The target is a bacterial ferredoxin.

Target sequence: MTHVVTANCQACRFTDCVTVCPVACFHGDEERLYIDPDVCVDCSACIPACPVGAIKEEFDLSGDEEEWIQINAEKASDLPVIRSKQPPLPTADARRSELGLN

Starting nanobody, numbered sequentially along the chain like the target: EVQLVESGGGVVQPGGSLRLSCAASGSSVSRFNTAWYRQAPGKQRELVALITRTGFTYSADSVKGRFTISRVNAKDTVYLQMNSLRPEDTALYYCYMFNFTEEEDLEYWGQGTLVTVSS

This is the structural model for those sequences.
């Protein structure tokens, strides 16, 4: 089993989750993060760290979120590891407001 | 400079208990997330337990209910209490402290302490 970065990370990329990951399983592009399922150890420490609730256990995904399982796996293989906290994207606060997570 | 010193390993019979310590010098343990890893002969290193800077704790399924991680900031020490030990817990146990922020990327490994559970 693994954890999955879902749609809420899009245009946010707060990266708080990265700081608590003991195995550096997060990868990223200019818009969001992805979890490498082959590296993740299922510790769940990243879930409470995310300000927009973007990270879920695979079992907790809703039906419309299941596509993120494959997206995380495929994108992580093509993108650089993100090991360190970065500034959130300039759009992060607006995206958080759109999600109703003020 | 920051150094980690593990201690508390040894030989114990099945069902016994040990308490591993990871003492930090040169910095406060409150600045770090801390993990314990172990590596048995011929096997890959595996995560055993984690305590984050904010106090979130995790133990691997293989040791859940038997191993407990804790931190005492006043002693700059992180502990791994190991109860109900089994022969499959025999391994070299490593302390790992890390904090990756915008300003600094910190990570330190201890030298390892050997735990042998013999039947």

All structures and binding outcomes here are computed predictions, not measurements.

The first variant puts isoleucine in place of the binder's Thr57, threonine in place of Asn99 and isoleucine in place of Phe100. The first two residues have no steady target contact, while Phe100, in CDR3, packs against the target's Arg83 and Ser84 and forms a backbone hydrogen bond with Lys85. Under these changes, predicted affinity moves downward. No reliable bound arrangement emerges. Losing the ring may matter, but any of the changes could be responsible. The starting design remains the running best.

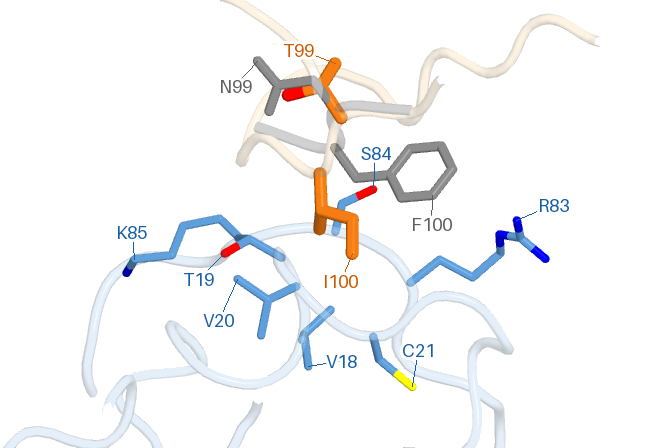
Isoleucine at binder position 100 and threonine at 99, overlaid on the earlier pose near the target's Val18 to Cys21 and Arg83 to Lys85, with old side chains gray, new ones orange and target residues blue. Dashes in these pictures mark polar contacts in a single prediction; some don't hold up in repeat predictions, and the text doesn't count them.

The next variant has glutamine in place of both Phe100 and Glu102, the latter lying against the target's Lys85, Gln86 and Pro87. What happens to predicted binding is that it goes down. The complex is again too uncertain to read. Giving up a ring and a charge together may leave too little to hold this target loop, and both changes are dropped.

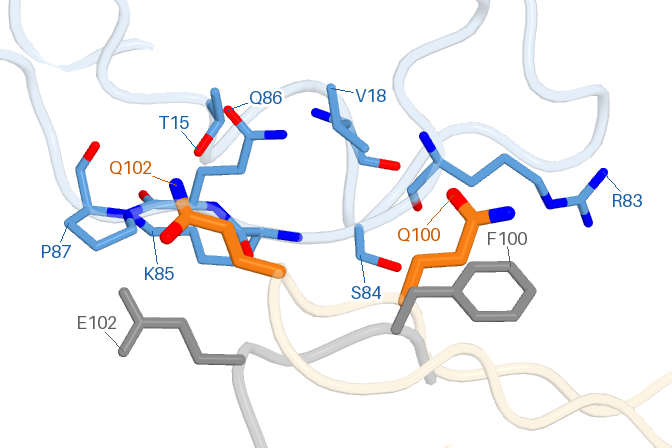
Glutamines at binder positions 100 and 102, overlaid on the earlier pose beside the target's Arg83 to Pro87.

Now tyrosine goes in place of Phe56, a CDR2 residue resting on the target's Ser44, Ala45 and Pro48, and glutamate in place of Asp105, which hydrogen-bonds to the target's Ser84. The likely effect is that modelled binding gets stronger. Tyr56 keeps the ring's contacts and adds a hydrogen bond to the backbone of the target's Cys43, while Glu105 packs on Ser84 instead of bonding to it. The added hydroxyl is a plausible cause, though it is not tested alone. This variant becomes the running best.

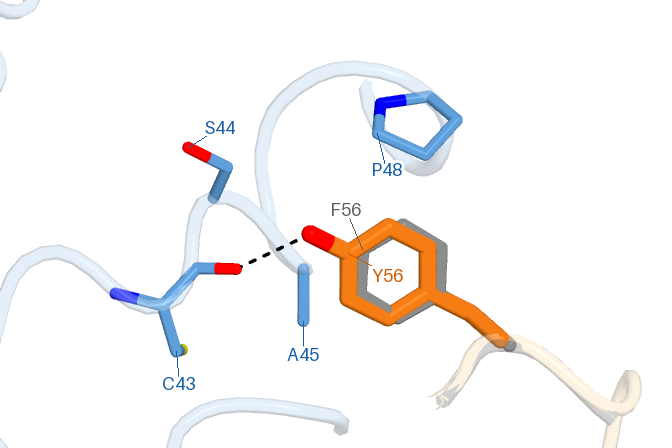
Tyrosine in place of the binder's Phe56, with the target's Cys43, Ser44, Ala45 and Pro48.

Isoleucine in place of Phe100 is next paired with tyrosine in place of Glu102, altering both binder residues along the target's Arg83 to Pro87. Here is the prediction for this pair: binding is sharply down. With no dependable pose, the cause cannot be traced to a contact. The running best stands.

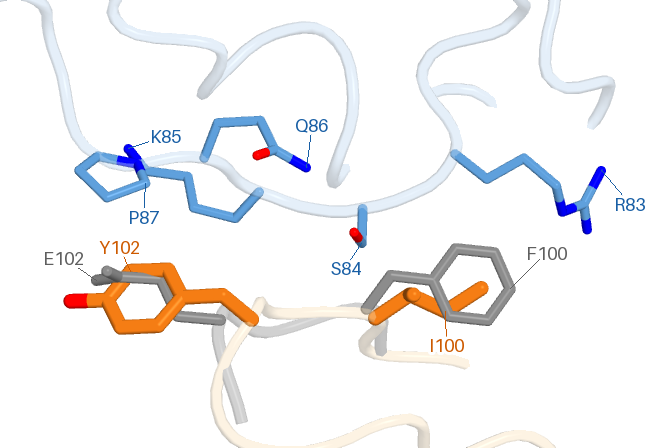
Isoleucine at binder position 100 and tyrosine at 102, with the target's Arg83 to Pro87.

Another variant has tyrosine in place of Phe32, a CDR1 residue without steady target contact, and valine in place of Thr52, which packs on the target's Val20 from CDR2. Under these changes, computed affinity moves upward. The contacts at both positions stay the same. Valine resembles threonine in shape but has a methyl for the hydroxyl, which may better suit nonpolar Val20, although Tyr32 could contribute indirectly. Both changes are carried forward.

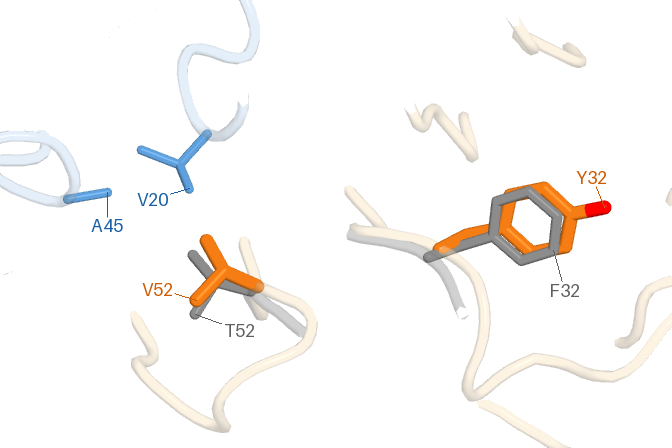
Valine at binder position 52 and tyrosine at 32, with the target's Val20 and Ala45.

On this background, isoleucine again goes in place of Phe100 and tyrosine in place of Glu102, along the target's Arg83 to Pro87. What happens to predicted binding is that it goes down. This time the pose is readable, and both new residues keep their predecessors' contacts. The binder's Tyr56 gains packing on the target's Pro48, but Glu105 loses its packing and a hydrogen bond it had gained with the target's Ser84. That loss may explain the result, and the pair is discarded.

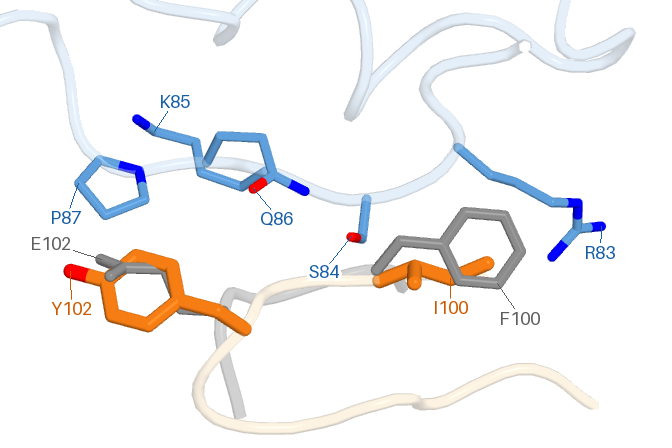
Isoleucine in place of the binder's Phe100 and tyrosine in place of Glu102, beside the target's Arg83 to Pro87.

The following variant has tryptophan in place of Phe98, leucine in place of Asn99 and isoleucine in place of Phe100. Phe98 covers the target's Val20, Cys21 and Pro22, Asn99 has no steady partner, and Phe100 lies along the target's Arg83 to Lys85. The likely effect is that modelled binding gets stronger.

Trp98 keeps the packing and adds a hydrogen bond to the backbone of the target's Thr19, something a phenylalanine ring cannot donate. Ile100 now packs on Thr19, Ser84 and Lys85 without the backbone bond, and Leu99 makes no steady contact. The binder's Leu50 and Tyr58 gain packing on the target's Cys43 and Asp42, respectively. Against this, the binder's Leu47 leaves Pro22, Glu105 loses its bond to Ser84, and Glu107 loses its salt bridge to Arg83. Since Ile100 has so far accompanied declines, Trp98 is the more plausible contributor, but it is not isolated. All three changes enter the running best.

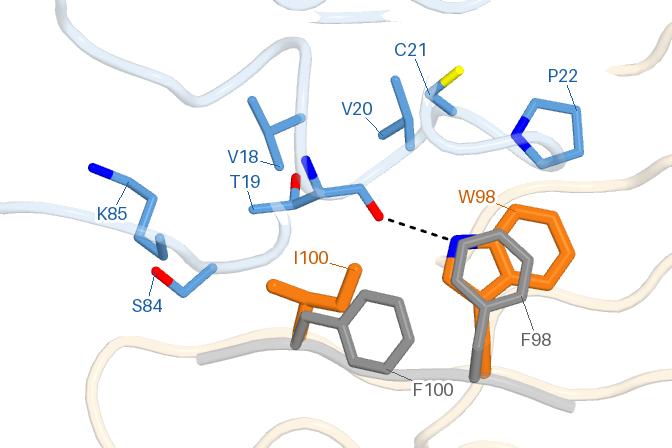
Tryptophan at binder position 98 and isoleucine at 100, with the target's Val18 to Pro22, Ser84 and Lys85.

Next, serine goes in place of Tyr56, which bonds to the target's Cys43 and covers Ser44, Ala45 and Pro48, and tyrosine in place of Glu105, which rests on the target's Ser84. Here is the prediction: binding is far down. No credible pose is found. Serine has a hydroxyl but lacks tyrosine's reach and flat surface, a possible cause alongside the new bulk at 105. Neither change is kept.

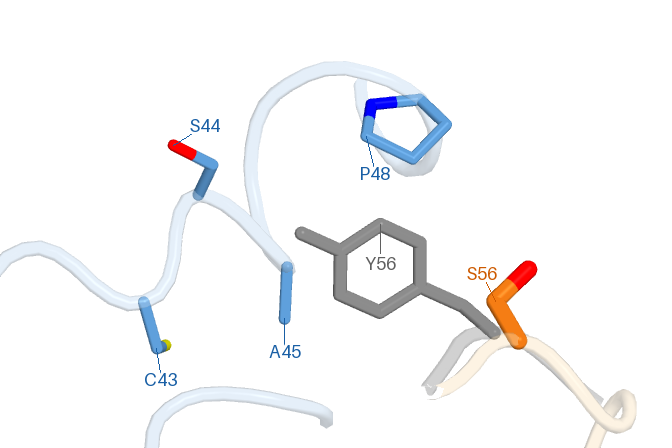
Serine in place of the binder's Tyr56, overlaid on the earlier pose by the target's Cys43 to Ala45 and Pro48.

A further variant has aspartate in place of that same Tyr56 and tyrosine in place of Thr101, which only grazes the target's Lys85. Under these changes, predicted affinity moves steeply downward. The binder again has no well-defined placement. Both this variant and the previous one remove the ring at 56, suggesting that it matters, though each has a second change. The running best stands.

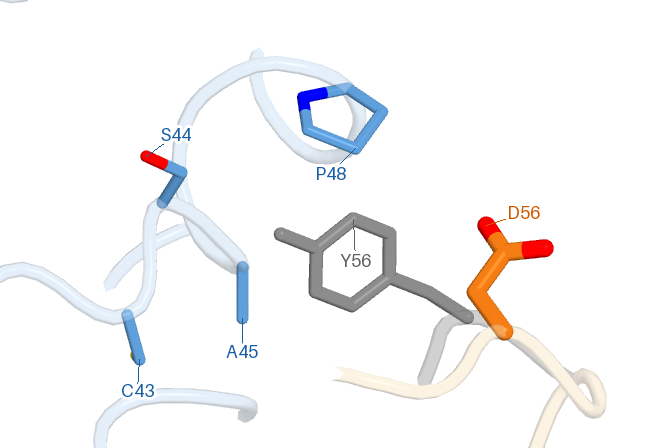
Aspartate in place of the binder's Tyr56, overlaid on the earlier pose by the target's Cys43 to Ala45 and Pro48.

Serine now goes in place of Arg53, a CDR2 residue with no steady partner, and tyrosine in place of Glu102, currently against the target's Lys85 and Pro87. What happens to computed binding is that it goes up. Ser53 stays out of steady contact, while Tyr102 hydrogen-bonds to Lys85 and packs along Lys85, Gln86 and Pro87. This broader coverage may help. Tyr102 accompanied declines earlier, so its value may depend on the reshaped CDR3, or Ser53 may supply the gain. Both changes are kept.

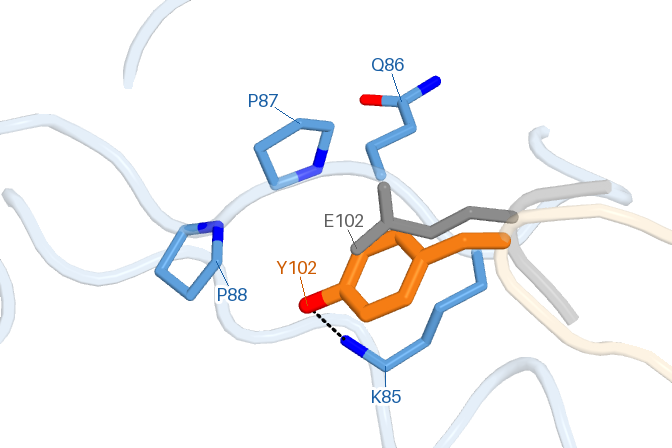
Tyrosine in place of the binder's Glu102, with the target's Lys85 to Pro88.

The next changes are phenylalanine in place of Tyr102, removing the hydroxyl beside the target's Lys85, and serine in place of Glu105, which packs on the target's Ser84. The likely effect is that modelled binding gets neither appreciably stronger nor weaker. Phe102 keeps the packing without the hydrogen bond, Ser105 bonds to the backbone of the target's Arg83, and Ile100 gains contact with the target's Val18. Either the lost bond matters little or the gains offset it. The running best is unchanged.

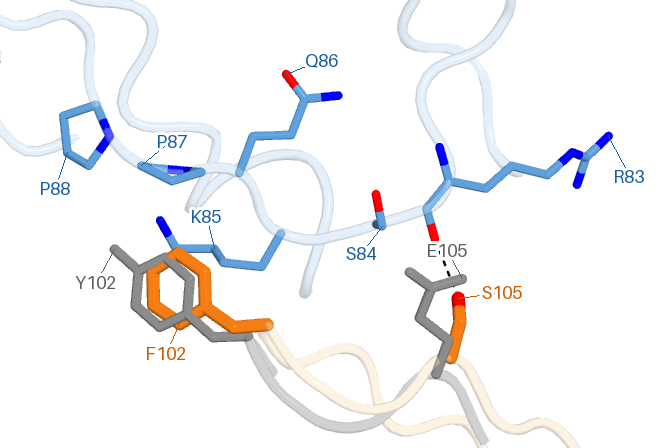
Phenylalanine at binder position 102 and serine at 105, with the target's Arg83 to Pro88.

Then arginine goes in place of Tyr96, which only brushes the target's Pro22, and leucine in place of Tyr102, on the target's Lys85 to Pro87. Here is the prediction: binding is up. Arg96 hydrogen-bonds to the Pro22 backbone, a natural role for a long donor side chain. Leu102 keeps the packing without the hydrogen bond, suggesting that no ring is required there. The binder's Tyr58 and Glu105 gain hydrogen bonds to the target's Val41 backbone and Ser84, respectively. The binder's Leu47 shifts from Val41 to Pro22, while Leu50 leaves Cys43 and Trp98 leaves Val20. The new bonds may outweigh these losses, and the pair joins the running best.

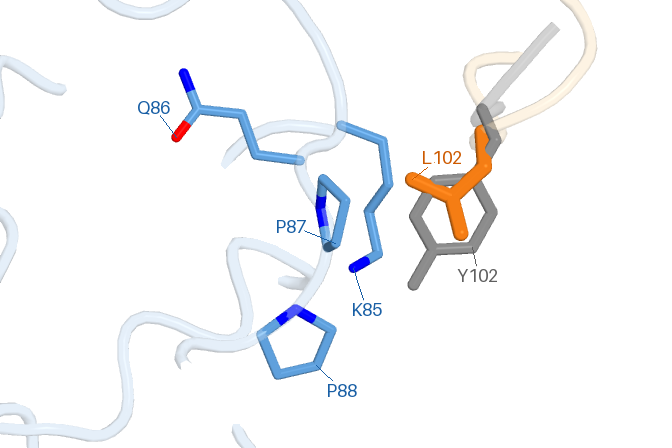
Leucine in place of the binder's Tyr102, with the target's Lys85 to Pro88.

Another variant has arginine in place of Asn33, serine in place of Leu50 and proline in place of Leu102. These residues, respectively, bond to the target's Thr19 backbone from CDR1, pack on its Pro22, and cover its Lys85 to Pro87. Under these changes, predicted affinity moves far downward. No trustworthy pose remains. Several interface positions are altered at once, so their effects cannot be separated, and none is kept.

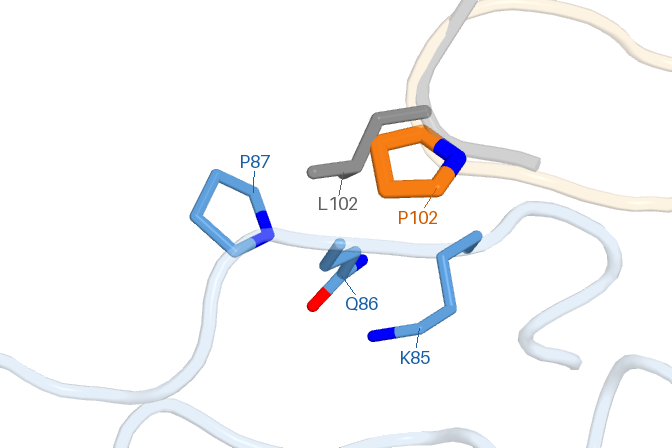
Proline in place of the binder's Leu102, overlaid on the earlier pose beside the target's Lys85 to Pro87.

Tryptophan next goes in place of Thr101, at the fringe of the target's Lys85, and aspartate in place of Leu102, which lies along Lys85 to Pro87. What happens to modelled binding is that it goes down sharply. Both new residues merely graze Lys85. Glutamate once packed from position 102, so aspartate's short reach may matter more than its charge, and bulky Trp101 may also disturb the loop. The running best stands.

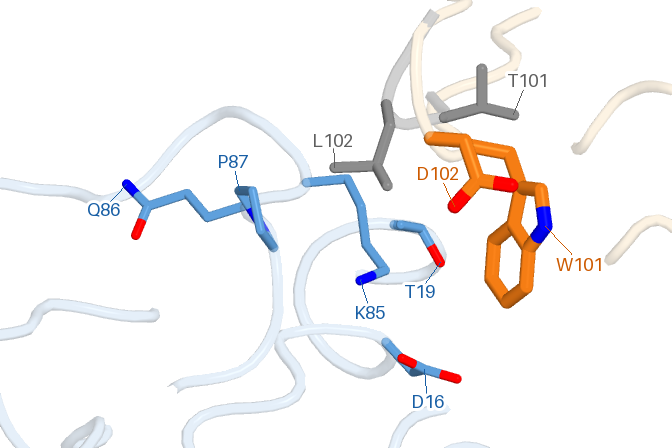
Aspartate at binder position 102 and tryptophan at 101, with the target's Asp16, Thr19 and Lys85 to Pro87.

Now valine goes in place of Asn33, which bonds to the target's Thr19 backbone, and lysine in place of Glu105, which bonds to and packs on the target's Ser84. The likely effect is that computed binding gets much weaker. The pose is unresolved. Valine's side chain cannot hydrogen-bond, and lysine brings positive charge toward the target's Arg83 and Lys85, so either could be responsible. Both are dropped.

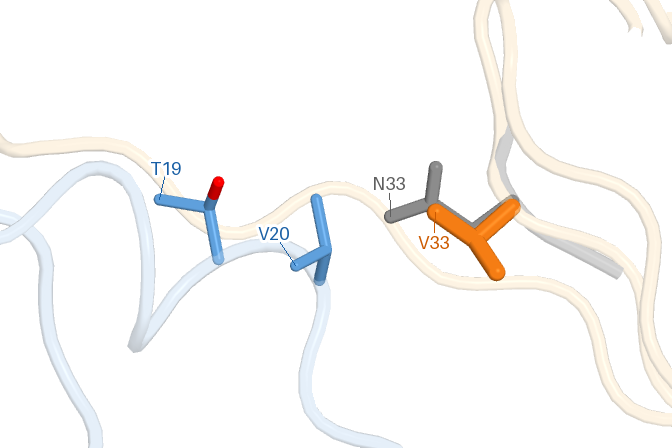
Valine in place of the binder's Asn33, overlaid on the earlier pose by the target's Thr19 and Val20.

Asparagine then goes in place of Tyr56, which bonds to the target's Cys43 and packs on Ser44 and Ala45, and proline in place of Ile100, which touches the target's Thr19, Ser84 and Lys85. Here is the prediction: binding is far down. Asn56 has no steady contact, and Pro100 retains only Thr19. The binder's Tyr58 picks up Ser44 and Ala45, and Trp98 regains Val20, but the bonds from Tyr58 to Val41 and Glu105 to Ser84 disappear. Loosening both target loops probably costs more than the new packing returns. Neither change is kept.

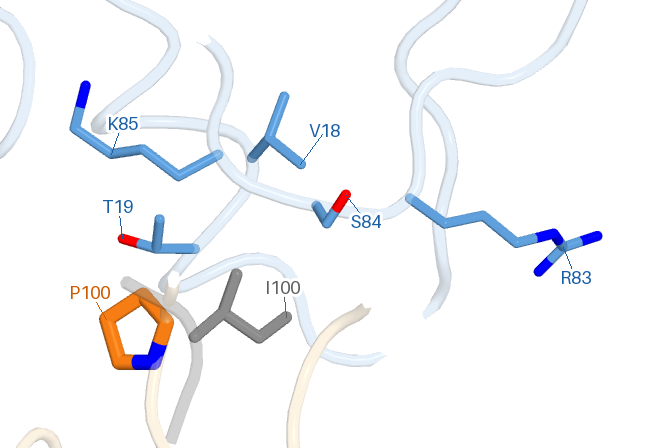
Proline in place of the binder's Ile100, with the target's Val18, Thr19 and Arg83 to Lys85.

The best design overall is the variant that introduced Arg96 and Leu102. It also carries Tyr32, Val52, Ser53, Tyr56, Trp98, Leu99, Ile100 and Glu105, and is predicted to bind far better than the start, with a confidently modelled interface.

Final sequence: EVQLVESGGGVVQPGGSLRLSCAASGSSVSRYNTAWYRQAPGKQRELVALIVSTGYTYSADSVKGRFTISRVNAKDTVYLQMNSLRPEDTALYYCRMWLITLEEELEYWGQGTLVTVSS

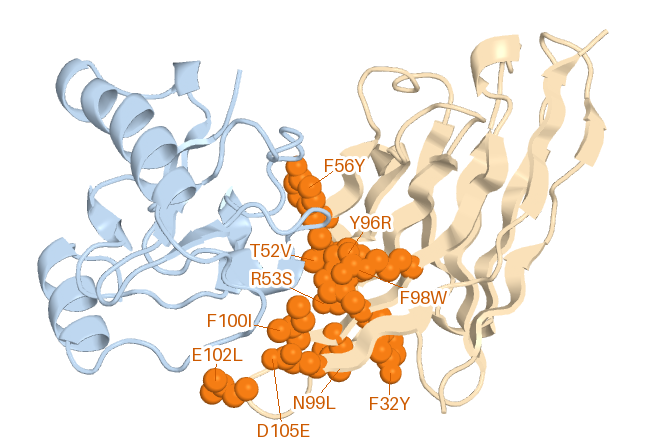
The whole final complex, with the target pale blue, the binder pale orange and side chains that differ from the start as orange spheres.

The predictions favor a binder that combines close packing with hydrogen bonds to the target's exposed backbone. Around the target's Thr19 to Pro22, they favor donors at binder positions 33, 37, 96 and 98 (asparagine, tyrosine, arginine and tryptophan), with nonpolar packing from Leu47, Leu50, Val52 and the Trp98 ring. At the target's Val41 to Ala45, the binder's Tyr56 and Tyr58 each supply both packing and a backbone-directed bond. Along the target's Ser84 to Pro87, the favored design has isoleucine at 100, though only in a CDR3 that also carries Trp98 and Leu99. It pairs this with a sizeable hydrophobic side chain at 102 and a hydrogen-bonding one at 105, where serine also seems tolerated.

The predictions disfavor variants with small polar residues at 56, replacements for Asn33, serine at 50, proline at 100 or 102, aspartate at 102, large rings at 101, or lysine or tyrosine at 105. Each appears only alongside other changes, so these are cautions about combinations rather than proof against any single residue.